Researcher: The target is a bacterial nuclear transport factor 2 family protein: MSTEDVVNHHLALFGAGDVDATMEDYTDDSVLILPDATLTGLSTIRAAFTDFYEGLFKPGTYEFTMDRTEVSGDTGYILWHSTNLGADVKLGTDTFVIRDGKIVVQTFAALIEEK

The starting nanobody, numbered sequentially along its chain, is: QVQLVESGGGLVQAGDSLRLACAASGINIIFYTMGWFRQAPGKEREYIARITPLSSKTYYADSVKGRYTISRDNAKNTAYLQMNSLKPEDTANYYCAAGRGYSKSFRESDVDYWGQGTQVTVSS

Computed backbone of the complex, before any changes:
């Protein structure tokens, strides 16, 4: 799968809120970097997506808008925003580093405004 | 399953400092609003501080602003409340609280999980 294919696959699964399918794009060496935590490996990353899908990004409770997508070599980049229950994400951004069809590094940052 | 366990309470003198800890299990506190409430004898439980999910913004009730600091250590899955310049009126049971959602105010109705409380007694 190309870098673009992996990023698009991840976004579709994130929208569906399917933790098991989401985790197929990661490995035990994968790193998810949040503004104030770094999560490494399948177990820890799985717990993070479970919390996203039970909370801020629970399927059917938010509206997501993609503002920009860029792919350069093994790197994918997105800018987005969303309206969510109890908060809005005024600016969200992720960067994906893809190796062998898997996300080996992902960053996430979001400007969250409580309602 | 989900447990919030407070520690660090005790008997201190006016002007002293204490640090409370809230060790969590069964949740990842980075995705929760973590907060502290207190209940003095014969009074309603009152909100005193919170720290938001992900962005870690902190907020305080006017009664403790400037004297108390909330923080968390995500690696230890533990929230803290540093209490400085303690007064006899700070005597209360202190409760750790966790809520999944976002809210501009953190009321008891926003709390999904409570600790059992830890007593802080400040003598004059």
């Amino acid at each position: 799968m190309s870098t673009e294919d992996v990023v698009n696959h991840h976004l579709a699964l994130f929208g569906a809120g399917d933790v098991d399918a989401t985790m197929e794009d990661y490995t035990d060496d994968s790193v998810l970097i949040l503004p104030d935590a770094t999560l490494t490996g399948l177990s820890t990353i799985r717990a993070a997506f479970t919390d996203f899908y039970e909370g801020l990004f629970k399927p059917g409770t938010y509206e997501f808008t993609m503002d920009r997508t860029e792919v350069s070599g093994d790197t994918g980049y997105i800018l987005w925003h969303s309206t969510n229950l109890g908060a809005d994400v005024k600016l969200g951004t992720d960067t994906f580093v893809i190796r062998d069809g898997k996300i080996v590094v992902q960053t996430f940052a979001a400007l969250i405004e409580e309602k | 399953q989900v447990q919030l366990v407070e520690s660090g309470g005790g008997l201190v003198q006016a002007g002293d400092s204490l640090r409370l800890a809230c060790a969590a299990s069964g949740i990842n506190i980075i995705f929760y609003t973590m907060g502290w409430f207190r209940q003095a004898p014969g009074k309603e439980r009152e909100y005193i501080a919170r720290i938001t999910p992900l962005s870690s913004k902190t907020y305080y009730a006017d009664s403790v602003k400037g004297r108390y600091t909330i923080s968390r250590d995500n690696a230890k899955n533990t929230a803290y409340l540093q209490m400085n310049s303690l007064k006899p009126e700070d005597t209360a049971n202190y409760y750790c609280a966790a809520g999944r959602g976002y809210s501009k105010s953190f009321r008891e109705s926003d709390v999904d999980y409570w600790g059992q409380g830890t007593q802080v007694t400040v003598s004059s």

Modeller: All structures and binding effects here are predicted, not measured.

Researcher: What does I29V+I30V+S103G do? Binder I29 has no steady contact, I30 rests on target L34, and S103 grazes target E114.

Modeller: Predicted affinity increases, making this the best design so far. Neither valine holds a contact, but G103 forms a backbone hydrogen bond with target G86. Binder K57 gains a salt bridge to target E114, which binder Y102 stops touching. Glycine may let CDR3 settle closer, though no change is isolated.

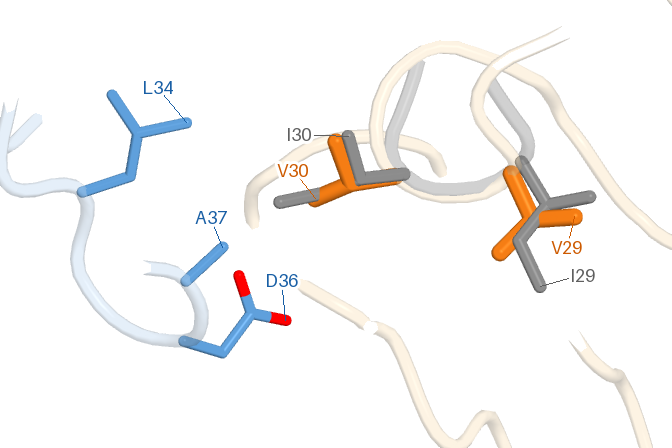
I29V and I30V near target L34, D36 and A37, with old side chains gray, new ones orange and target residues blue. Each close-up shows one of several predicted models, with close polar atoms joined by dashes; only those that persist from model to model count as bonds in the text.

Researcher: From there, L54S+G103L? In CDR2, L54 lies against target I112, while G103 has that backbone bond.

Modeller: A large predicted loss, with no reliable binding pose. Serine may give up hydrophobic contact, and leucine may crowd the CDR3 backbone.

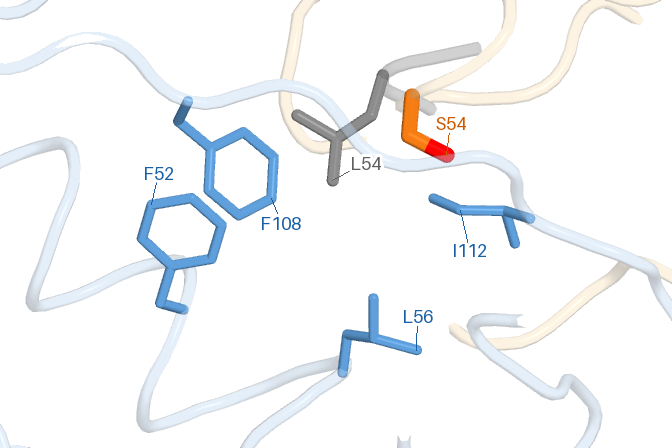
L54S overlaid on the earlier pose, near target F108 and I112.

Researcher: And V30K+K104R? Binder V30 has no lasting partner. K104 lies along target E114 and K115, bonding to the latter backbone to backbone.

Modeller: This is computed to be strongly unfavorable, and the binder's placement is uncertain. Arginine keeps the charge at 104, so I suspect the new lysine near hydrophobic target L34.

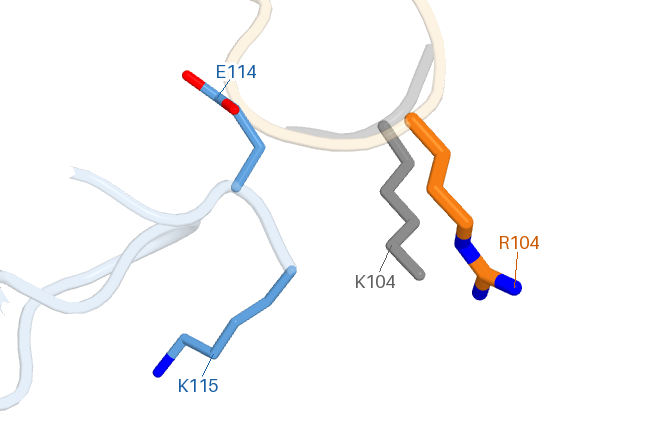
K104R overlaid on the earlier pose, beside target E114 and K115.

Researcher: What about Y102H alone? This CDR3 tyrosine sits against target L56, G86, A87 and I112.

Modeller: Predicted affinity decreases. Histidine keeps the other partners but loses target I112, and binder R100 leaves target G55. The smaller, more polar ring probably fills this largely nonpolar patch less well.

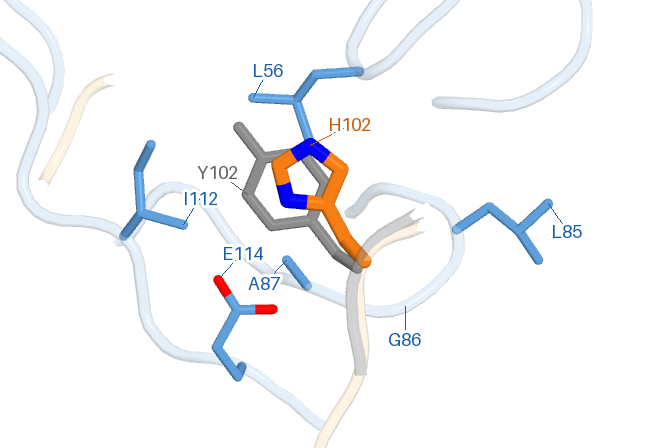
Y102H among target L56, G86, A87 and I112.

Researcher: How does F31Q+Y59F fare? In CDR1, F31 contacts target L34, A48, D51 and F52. In CDR2, Y59 hydrogen-bonds to target E114.

Modeller: It is expected to be a much weaker binder. Q31 bonds to the backbone of target A48 but loses target L34 and F52. F59 still touches the glutamate, without a hydroxyl to bond with it. The new polar contact apparently cannot repay these losses.

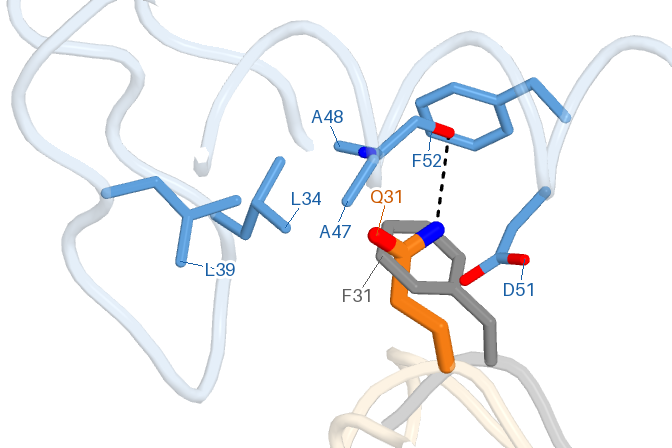
F31Q near target L34, A48, D51 and F52.

Researcher: Suppose we pair V30K+Y102H, changing the contact-free valine and the tyrosine on the target's L56 patch?

Modeller: Predicted affinity falls sharply, and no dependable pose emerges. Y102H alone is milder, so V30K seems to add harm, perhaps by bringing charge near a nonpolar surface.

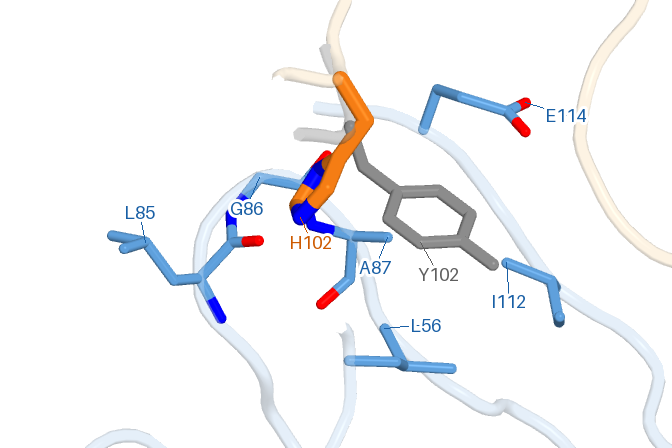
Y102H overlaid on the earlier pose, near target L56, A87 and I112.

Researcher: And F31W+Y32Q+Y102H? Binder F31 and Y102 each cover a hydrophobic patch, while Y32 only brushes target D51.

Modeller: The predicted loss is large, leaving the pose unresolved. It exceeds that of Y102H alone, implicating the CDR1 pair. Tryptophan may be too bulky at 31.

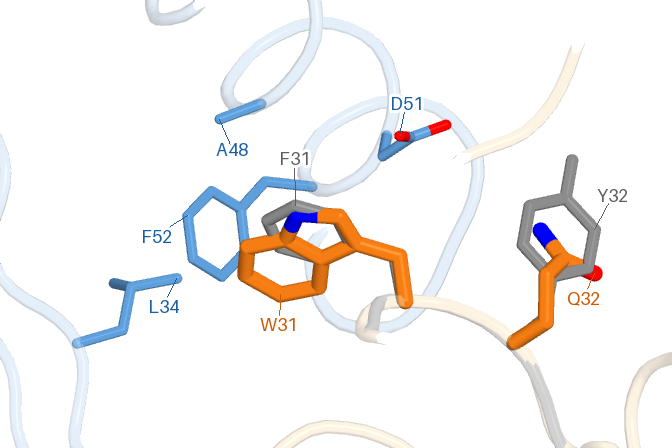
F31W and Y32Q overlaid on the earlier pose, near target A48, D51 and F52.

Researcher: What happens with N28L? This CDR1 asparagine just skims target L39 and D51.

Modeller: Predicted affinity is essentially unchanged, so the change is not kept. Leucine meets target A47, and binder V30, L54 and N74 gain target L34, F108 and A37, respectively. Why this added packing brings no benefit is unclear.

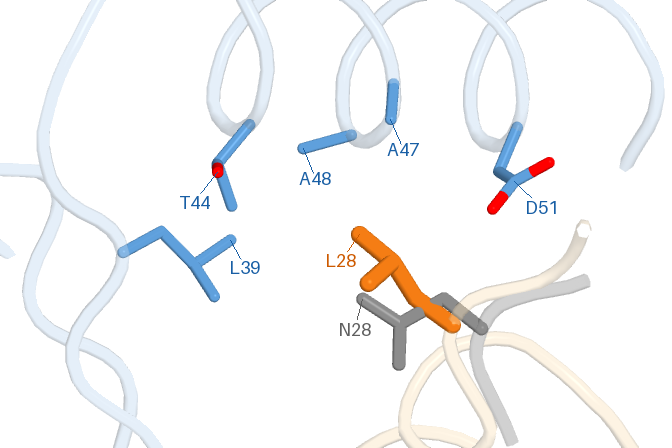
N28L near target L39, A47 and D51.

Researcher: Consider V30I+S56G+G103R. Binder V30 has no stable contact, S56 hydrogen-bonds to target D36, and G103 bonds to the backbone of target G86.

Modeller: The combination is computed to be very unfavorable, without a trustworthy pose. Isoleucine occupies 30 in the starting design, so crowding by R103 or the missing serine hydroxyl seems likelier.

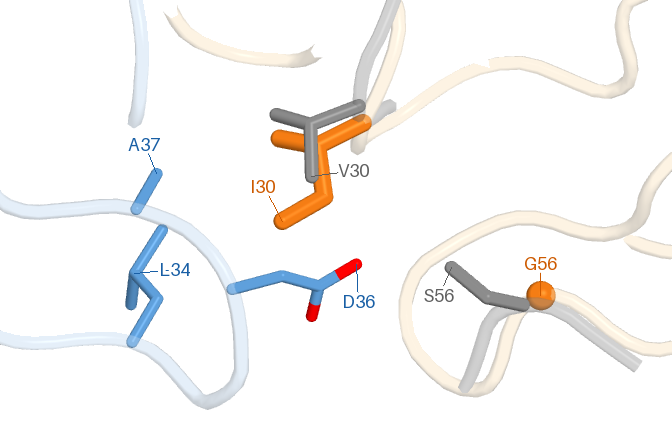
V30I and S56G near target L34, D36 and A37.

Researcher: What of R100F+G103M? Alongside that backbone-bonded glycine, binder R100 forms salt bridges with target D51 and E54 and touches target G55.

Modeller: A much weaker binder is expected, and its position is undetermined. Phenylalanine cannot pair with these acidic helix residues, and methionine adds bulk at 103. Either could be responsible.

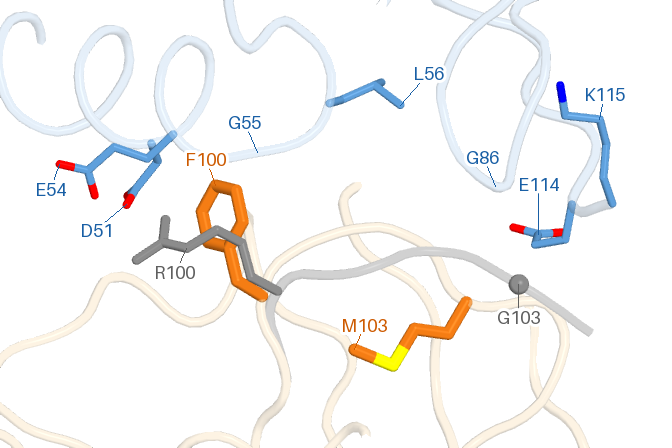
R100F and G103M overlaid on the earlier pose, near target D51, E54 and G86.

Researcher: And N28L+T52S? Binder N28 lightly touches target L39 and D51, and T52 in CDR2 grazes target E114.

Modeller: This gives a predicted gain and becomes the best design so far. L28 rests on target T44 and A47. S52 hydrogen-bonds to target E114, whose salt bridge switches from binder K57 to R50. Since N28L alone is neutral, T52S appears decisive, at least alongside leucine. Dropping the methyl group may let the hydroxyl reach the carboxylate.

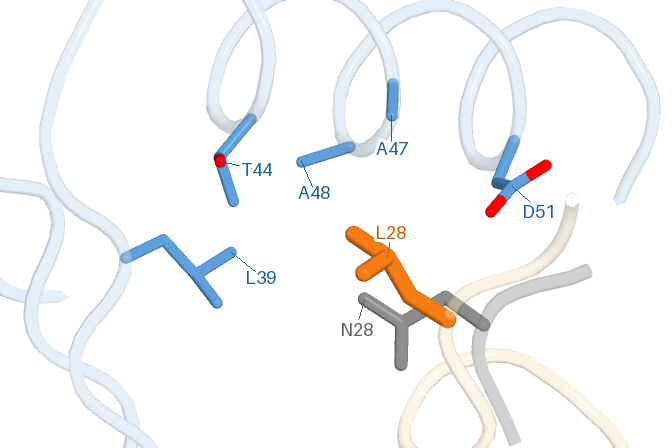
N28L beside target T44 and A47.

Researcher: Building on that, L28W+F31Y? Binder L28 covers target T44 and A47, and F31 now contacts target L34, L39, A48, D51 and F52.

Modeller: Predicted affinity drops steeply, with no convincing pose. Tryptophan may crowd the target helix, or tyrosine may push a hydroxyl into mostly nonpolar surroundings.

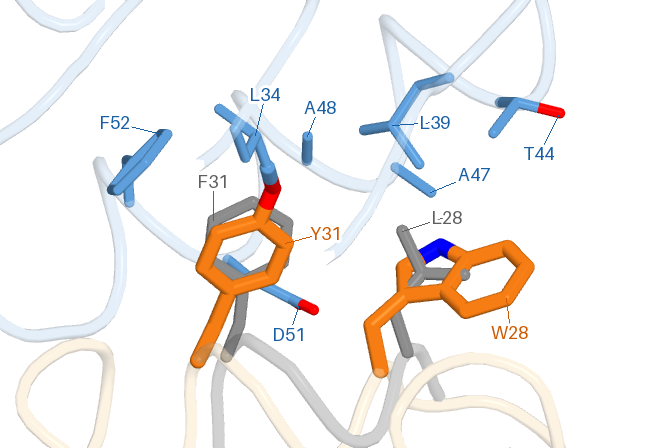
L28W and F31Y near target L34, T44, A47 and F52.

Researcher: How about L54R+R100H+Y102I? Binder L54 touches target F108 and I112, R100 pairs with target E54, and Y102 spans target L56, G86, A87, I112 and E114.

Modeller: The result is a large predicted loss and no settled pose. A charge on a hydrophobic patch, a weakened ion pair and a missing aromatic ring could each contribute.

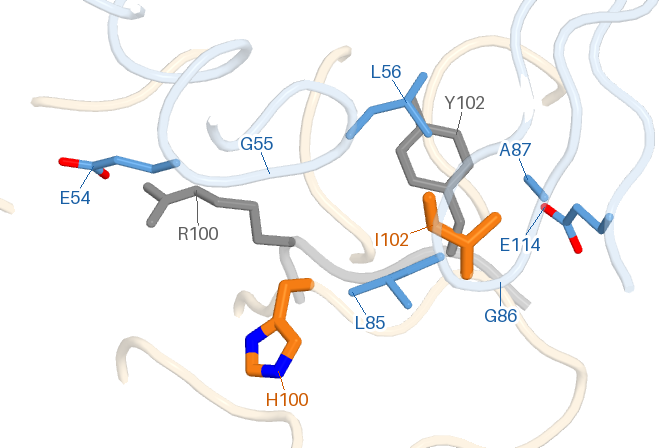
R100H and Y102I near target E54, L56 and A87.

Researcher: What does L28Q+Y32L do? Binder L28 sits on target T44 and A47, and Y32 now leans on target D51.

Modeller: It is computed to be unfavorable. Q28 retains only target A47, L32 has no steady contact, and binder K57 loses its bond to the backbone of target I112. Thinner coverage of the helix is a plausible cause.

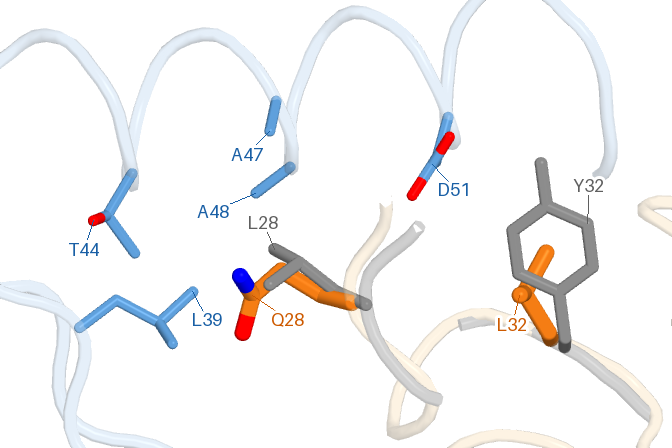
L28Q and Y32L near target T44, A47 and D51.

Researcher: And Y59W+G103T? Binder Y59 hydrogen-bonds to target E114, and the G103 backbone bonds to both that residue and target G86.

Modeller: We expect a weaker binder. W59 has no stable partner, T103 only brushes the glutamate, and binder Y102 loses target G86. Branched threonine may hold the loop away, although the tryptophan could also matter.

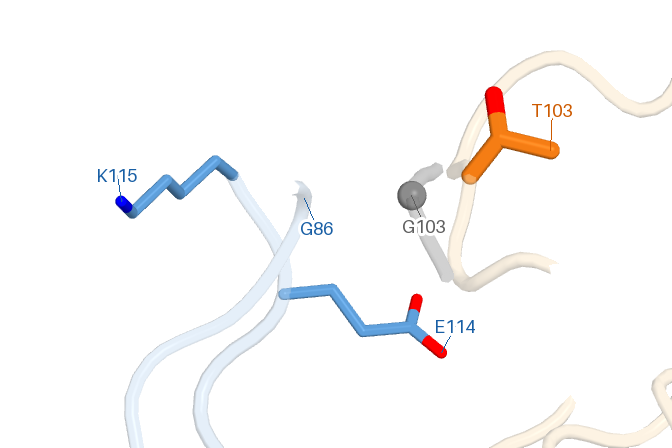
G103T near target G86, E114 and K115.

Researcher: What about S56G alone, at the serine that hydrogen-bonds to target D36?

Modeller: It is computed to be neutral and is not carried forward. Glycine loses the bond, while binder framework residue R72 gains a salt bridge to the same aspartate, possibly compensating.

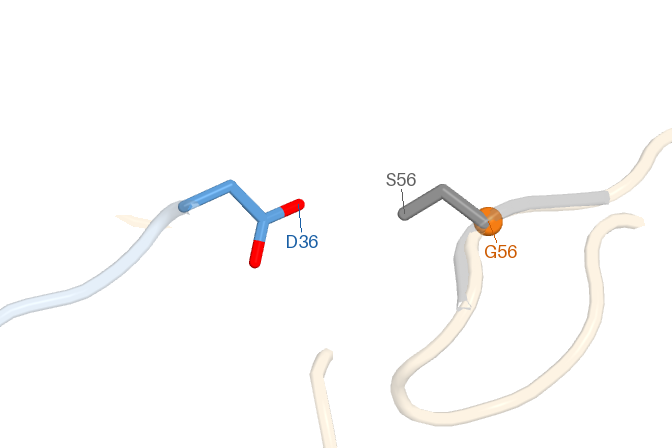
S56G beside target D36.

Researcher: And G101K? This CDR3 glycine has no steady target contact.

Modeller: Predicted affinity rises, giving a new best design so far. Lysine makes no steady contact either, and the bonds from binder Y59 to target E114 and binder G103 to target G86 disappear. Contacts do not explain the gain. Lysine might restrain the loop or attract the acidic target from a distance.

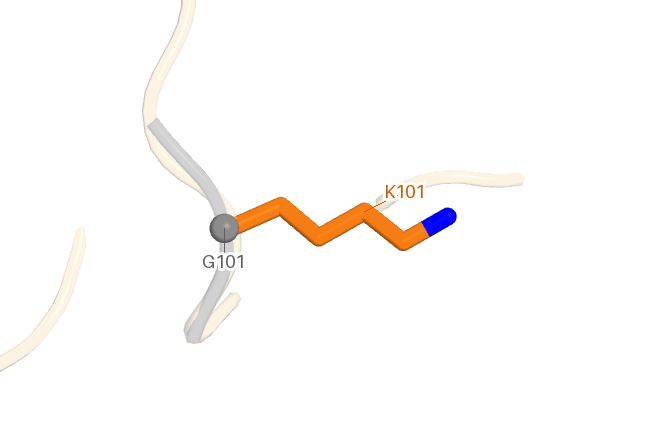
G101K, with no target residue close enough to be drawn.

Researcher: With that lysine in place, P53V+Y102R? In CDR2, P53 grazes target E114, while Y102 contacts target L56, G86, A87 and I112.

Modeller: This is computed to be highly unfavorable, and no clear pose is found. Arginine probably suits the nonpolar patch poorly, and removing proline may loosen CDR2.

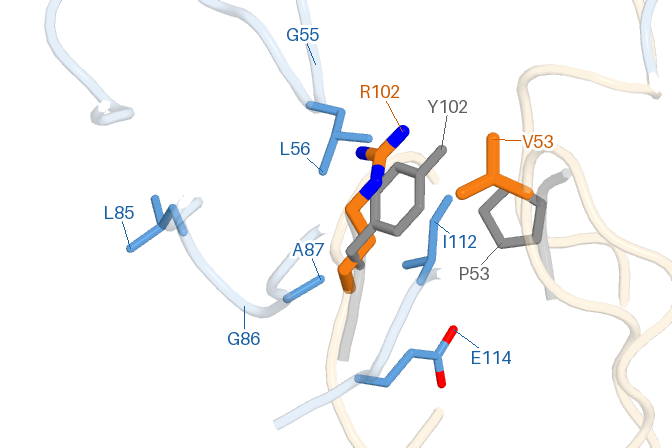
P53V and Y102R overlaid among target L56, A87, I112 and E114.

Researcher: What about F31V+S52R? Binder F31 touches target L34, L39, A48, D51 and F52, and S52 hydrogen-bonds to target E114.

Modeller: Predicted affinity decreases greatly. V31 keeps only target D51. R52 lies against target E114 and bonds to the backbone of target I112, while binder K57 loses that bond and G103 loses its bond to the glutamate. Valine likely underfills its site, and arginine may displace its neighbours.

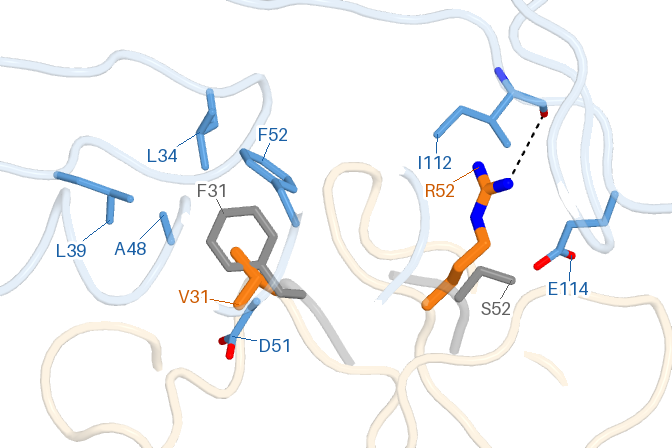
F31V and S52R near target L34, D51, I112 and E114.

Researcher: Which design is best overall, and what does this target want?

Modeller: The best carries N28L+I29V+I30V+T52S+G101K+S103G, a large predicted gain over the start: QVQLVESGGGLVQAGDSLRLACAASGILVVFYTMGWFRQAPGKEREYIARISPLSSKTYYADSVKGRYTISRDNAKNTAYLQMNSLKPEDTANYYCAAGRKYGKSFRESDVDYWGQGTQVTVSS

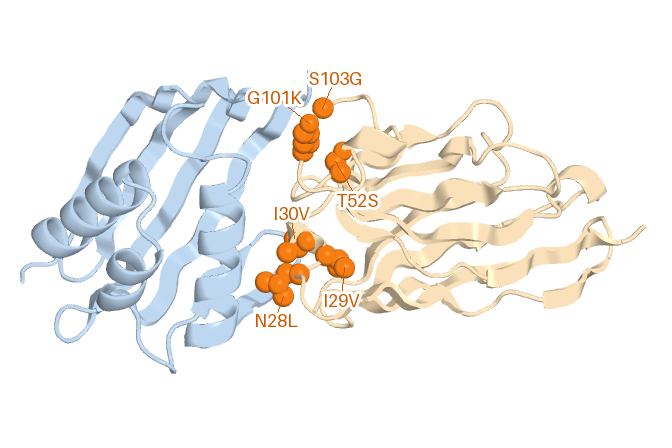
The final complex, with the target pale blue, the binder pale orange and changed side chains as orange spheres.

Modeller: Its interface is confidently modelled. The predictions favor two aromatic anchors on the binder: F31 against target L34, L39, A48 and F52, and Y102 against target L56, A87 and I112. Binder L28, V30 and L54 add medium-sized hydrophobic contacts around them.

For polar contacts, they favor a small hydroxyl at binder 52 for target E114, arginine at 100 for target E54, and glycine at 103 with K104 along the target's end. Lysine at 101 is predicted to help without a steady contact, while the S56 hydroxyl appears dispensable.

They argue against replacing either anchor, putting lysine at 30, making 54 polar or enlarging 103. Most of those changes come in combinations, so their individual costs remain uncertain.